# Mutations in a minibinder against LolA

The target was the outer membrane lipoprotein carrier protein LolA from Bacteroidota.

Target sequence: MNIFYLFIGTYISVAYIYPAENRSLADLTLPESPGHTTAAIHADTSKWTADFLELQKAITTGNKSALKSFIDFPIKNKGNEIWYIADSRLVMEIDPKEIKPFTEADYDKYFSSIFAMDLRKTFEKLDAEEFFRTGKSTGPEIEVVKGSKSKLKAIYDKGRKKITLSLFSTGKDFSAYAIMYEFDIMPDQKIKFRQVYLSE

Starting binder sequence: LRIMVKFMLQKLEFLKQNPHLTDDEKKKIQKKIDDLKKKFNDVMDSDDDDDDKDKKLMKILEEAFDLMEKYKKIVEKRQ

All structures and outcomes below were predicted by computation, and none was measured in the laboratory.

## Q17->A

The mutation Q17->A, in the binder's first helix, came out ahead in the prediction and became the running best. Alanine rested against the target's V145 just as glutamine had. A small nonpolar side chain may suit that hydrophobic neighbor better than a flexible amide.

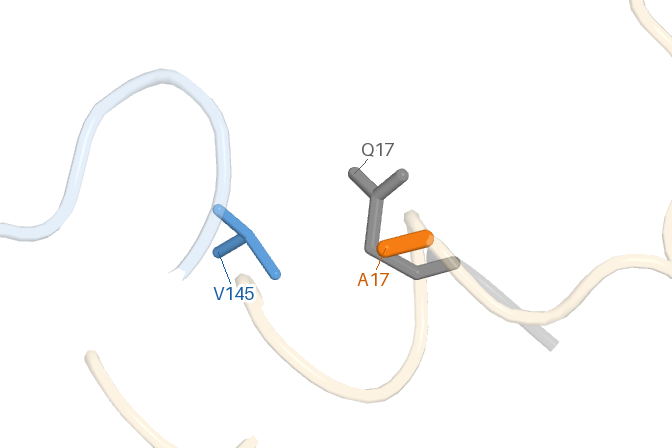
Q17->A beside target V145, with the old side chain gray, the new one orange and target residues blue. Here and below, any dashes link polar atoms that lie close in one sampled model; the text goes by what most predictions agree on, which may be fewer bonds.

## Q10->D

Q10->D, also in helix 1, scored above the running best and was carried forward. Aspartate kept glutamine's hydrogen bonds to target S148 and Y177, lost the one to S169, and lay near the like-charged D118. The binder also shifted: its K11 formed a salt bridge with target D118, its E13 met G147, and its F14 reached S148. This repositioning may have outweighed the charge repulsion.

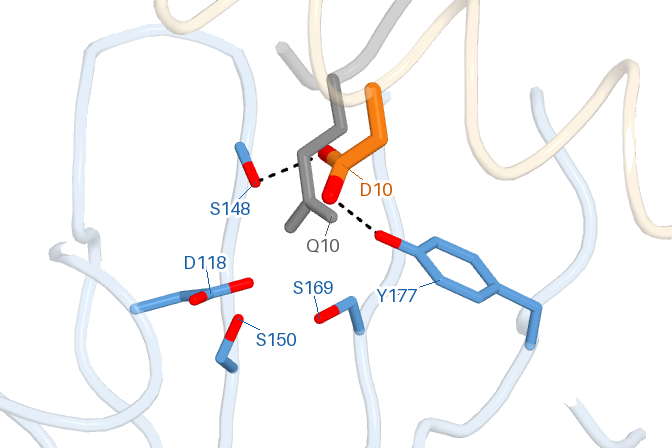
Q10->D with target D118, S148, S169 and Y177.

## M4->P

M4->P was predicted to be harmful and was discarded. Methionine had lain against Y84 and S88 on a target helix, whereas proline touched Y5 in a shifted pose. Binder K37 and E62 also lost contact with target K172 and M92, respectively. Proline probably disturbed helix 1 while offering too little reach to replace methionine.

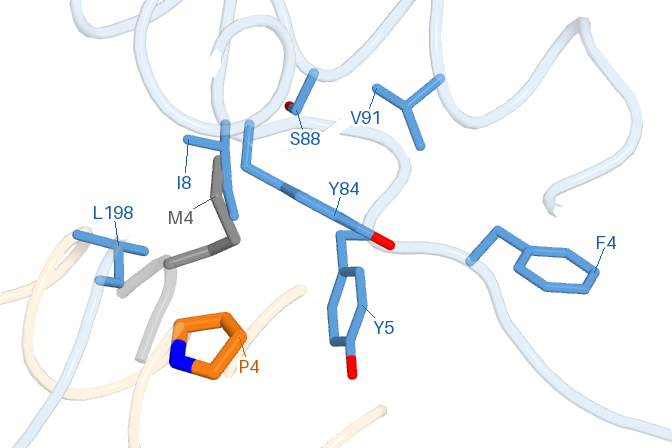
M4->P with target Y5, Y84 and S88.

## F7->L + E13->R

The pair F7->L + E13->R fell far behind in the prediction and was dropped. The binder adopted a different pose, in which leucine retained target Y177 and L198 but lost phenylalanine's contacts with I85 and I179. Position 13 left target G147, the arginine instead touching L90 and pairing with E93. This step could not separate the two mutations' effects.

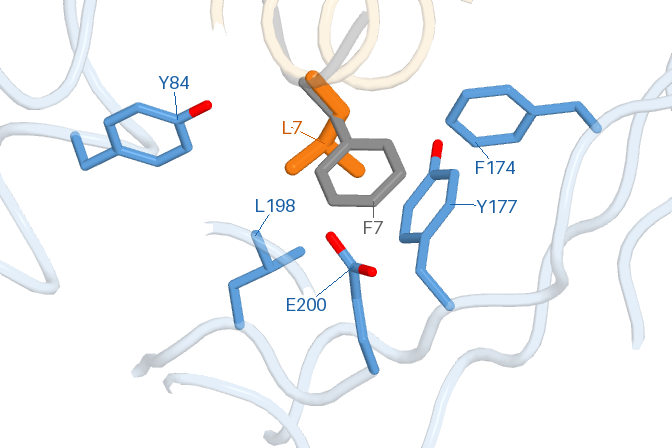
F7->L with target Y177 and L198, the old binder overlaid on the new pose.

## E13->F

E13->F scored far below the running best and was rejected. Glutamate had sat against G147 in a target loop, but the variant could not be placed reliably. The ring may have been too bulky, or the negative charge may have mattered beside a loop containing K146.

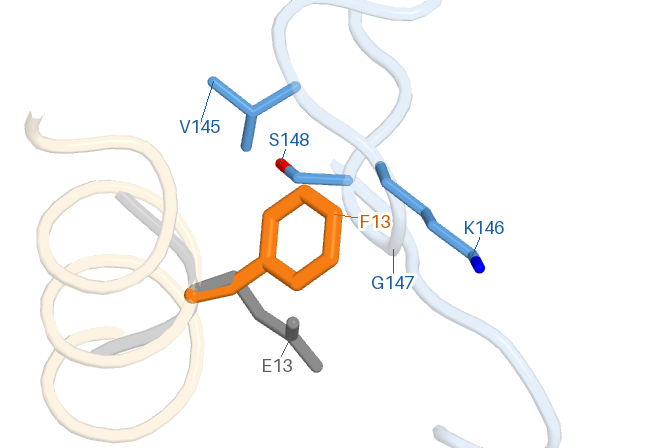
E13->F near target V145, K146, G147 and S148, overlaid on the earlier pose.

## F7->M + K11->I

Together, F7->M + K11->I were expected to hurt greatly, and neither was kept. The variant had no trustworthy binding arrangement. It gave up both the ring that nestled among target I85, Y177, I179 and L198 and the lysine that paired with D118. Either loss could have been responsible.

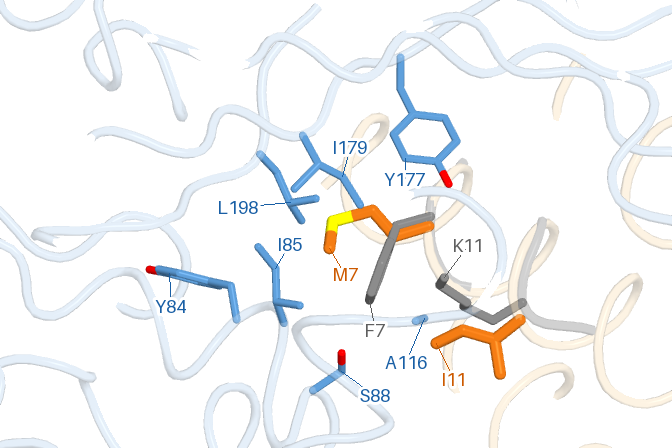
F7->M + K11->I near target I85, Y177, I179 and L198, overlaid on the earlier pose.

## M8->L

M8->L was predicted to be harmless but no improvement, so the running best stood. Methionine had only grazed target S88, and leucine made no lasting contact, suggesting that this helix 1 position contributed little. Binder E62 slipped off target M92 without evident cost.

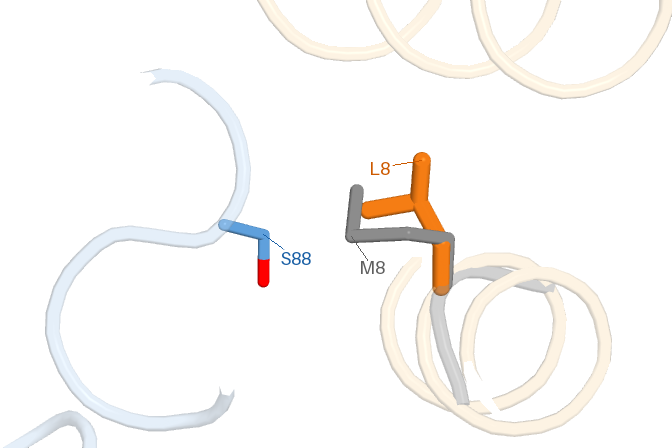
M8->L beside target S88.

## R2->H

R2->H scored level with the running best and was not adopted. Histidine stayed against the target's terminal E200, replacing arginine's salt bridge with a hydrogen bond, while binder E62 again left target M92. A polar partner for E200 apparently sufficed without a full charge.

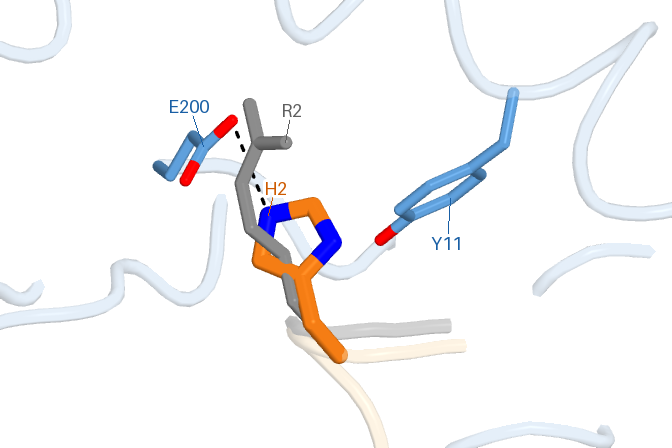
R2->H with target Y11 and E200.

## E13->R

Alone, E13->R came out far behind in the prediction and was set aside. No dependable pose remained to replace glutamate's fit against target G147. This mutation could therefore have accounted for the earlier result with F7->L. Like phenylalanine, arginine added bulk and removed a negative charge, leaving either explanation open.

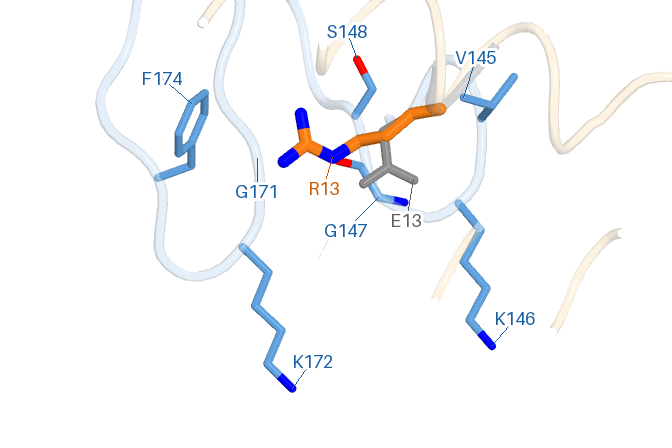
E13->R near target K146, G147 and K172, overlaid on the earlier pose.

## D54->Y

D54->Y, in helix 3, made no appreciable difference in the prediction and was left out. Neither side chain engaged the target consistently, so the ring presumably had nothing to bury itself against. The pose shifted and binder E62 lost target M92, with no apparent penalty.

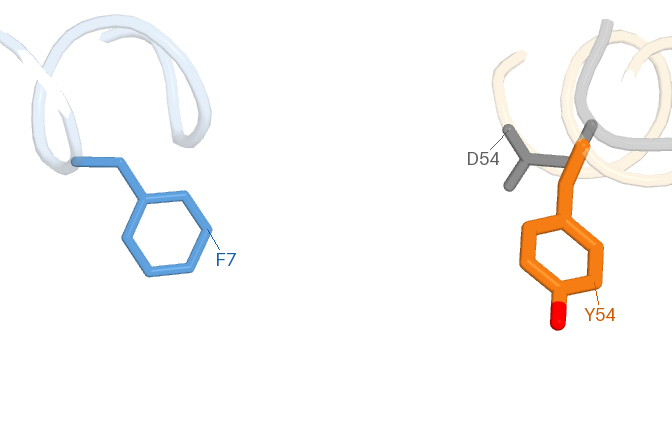
D54->Y with target F7.

## K6->V + F7->P

K6->V + F7->P was predicted to be very harmful and was abandoned. Lysine had lain along target F174, S175 and Y177, hydrogen-bonding to S175 and the A176 backbone and pairing with E200. In the variant's different pose, valine merely brushed S88, and proline kept none of phenylalanine's hydrophobic contacts. Lost interactions and a distorted helix were both plausible causes, and neither mutation could be singled out.

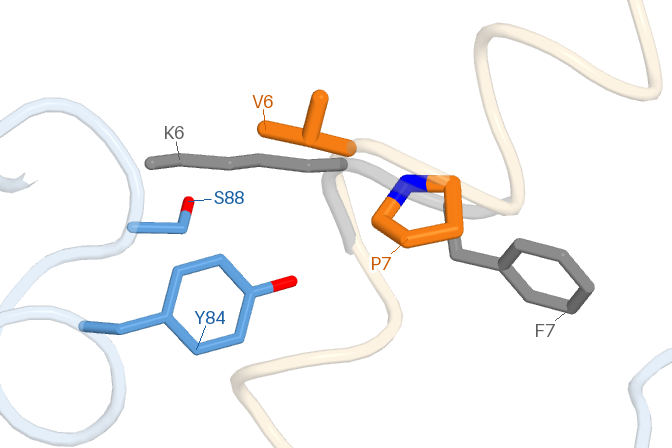
K6->V + F7->P with target Y84 and S88, the old binder overlaid on the new pose.

## D10->T

D10->T scored below the running best, so aspartate stayed. Threonine removed the like-charge approach to target D118 and still bonded to Y177, but lost S148. The pose shifted, undoing the contacts that binder K11, E13 and F14 had gained with Q10->D. Since glutamine had bonded to S148 too, aspartate's advantage seemed to lie in how it seated the helix.

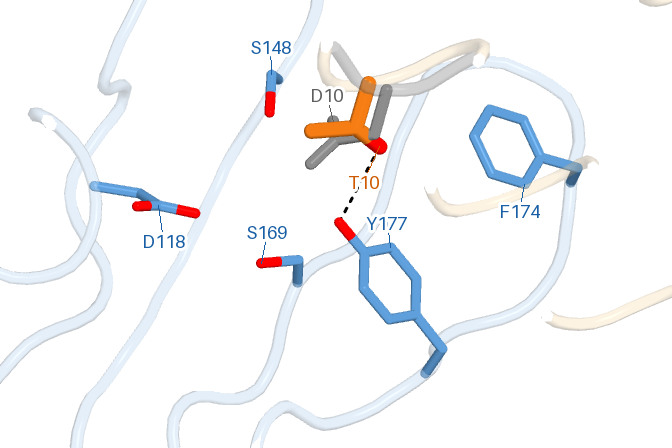
D10->T with target D118, S148 and Y177.

## K11->R + F65->L

K11->R + F65->L was expected to help, and the pair entered the running best. Arginine exchanged lysine's salt bridge with target D118 for a hydrogen bond to the S113 backbone. In helix 3, leucine covered target S88, R89 and M92 as phenylalanine had. Binder M4 gained target V91, while binder F14 lost S148. The smaller leucine may have let the helices settle more snugly, but neither mutation was tried alone.

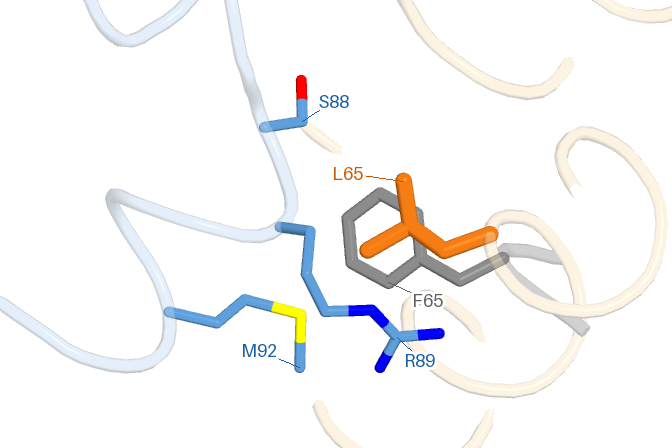
F65->L with target S88, R89 and M92.

## E62->D

E62->D came out even in the prediction and was not retained. The shorter acid in helix 3 traded contact with target M92 for a salt bridge to R89. Binder D66 and E69 already paired with that arginine, so another partner perhaps added little.

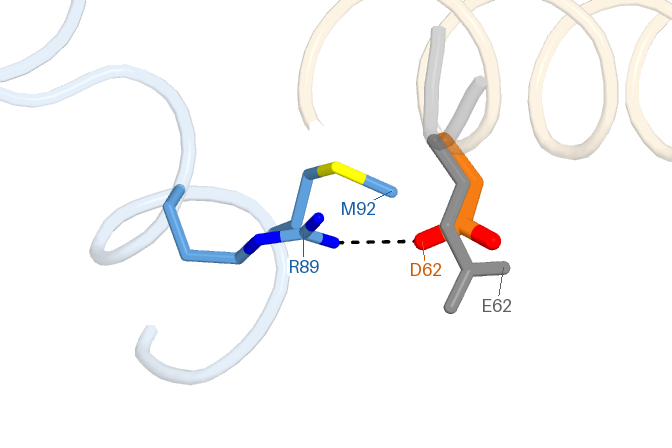
E62->D with target R89 and M92.

## K37->Q

K37->Q, in helix 2, was expected neither to help nor to hurt, and lysine remained. Lysine had touched target F174 and bonded to the K172 backbone; glutamine lay against K172 and D173 and bonded to S175. Binder R11 gained a salt bridge to target D118 and binder N41 a hydrogen bond to D173, but binder K6 and L9 lost target F174, and K6 its bond to S175. These exchanges appeared to cancel.

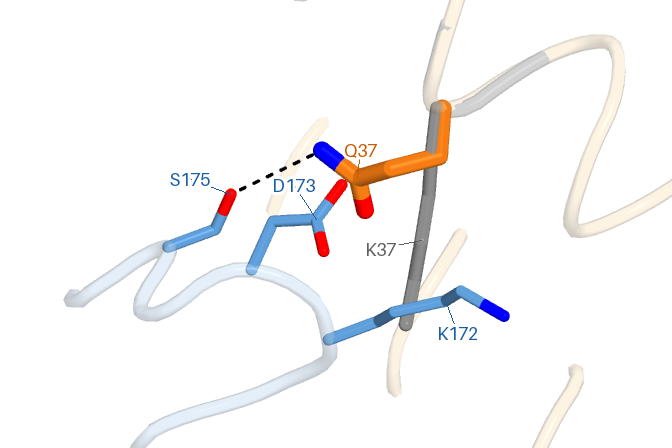
K37->Q with target K172, D173 and S175, the old binder overlaid on the new pose.

## The resulting design

The best design overall carried Q10->D + K11->R + Q17->A + F65->L. It came out far ahead of the starting binder in the prediction, with a confidently modelled interface.

Final binder sequence: LRIMVKFMLDRLEFLKANPHLTDDEKKKIQKKIDDLKKKFNDVMDSDDDDDDKDKKLMKILEEALDLMEKYKKIVEKRQ

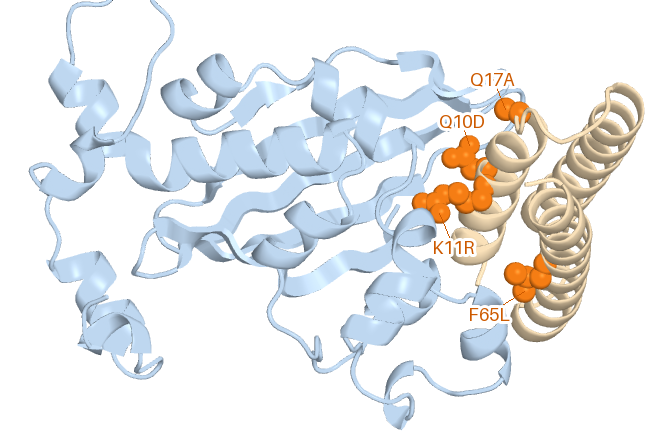
The final complex, with the target pale blue, the binder pale orange and the mutated side chains as orange spheres.

## What the predictions favored

Helix 1 carried most of the modelled interface. The predictions favored methionine over proline at binder position 4, against target Y84, S88 and V91. They also favored aspartate at 10, bonding to target S148 and Y177, glutamate at 13 beside G147, and a small alanine at 17 against V145. Binder K6 and F7 were heavily engaged with the target around Y177 and appeared worth keeping, although neither was mutated alone. Binder I3 and F14 supplied further hydrophobic contact but were never varied.

Helix 2 bordered the target's F174 loop, where lysine or glutamine served at position 37. Helix 3 presented nonpolar M58, L61 and L65 to target M92 and acidic D66 and E69 to R89. Leucine at 65 was favored in combination with arginine at 11, and positions 2, 8, 54 and 62 tolerated the substitutions tried. The predictions argued against proline in helix 1, threonine in place of D10, and bulky aromatic or positively charged replacements for E13.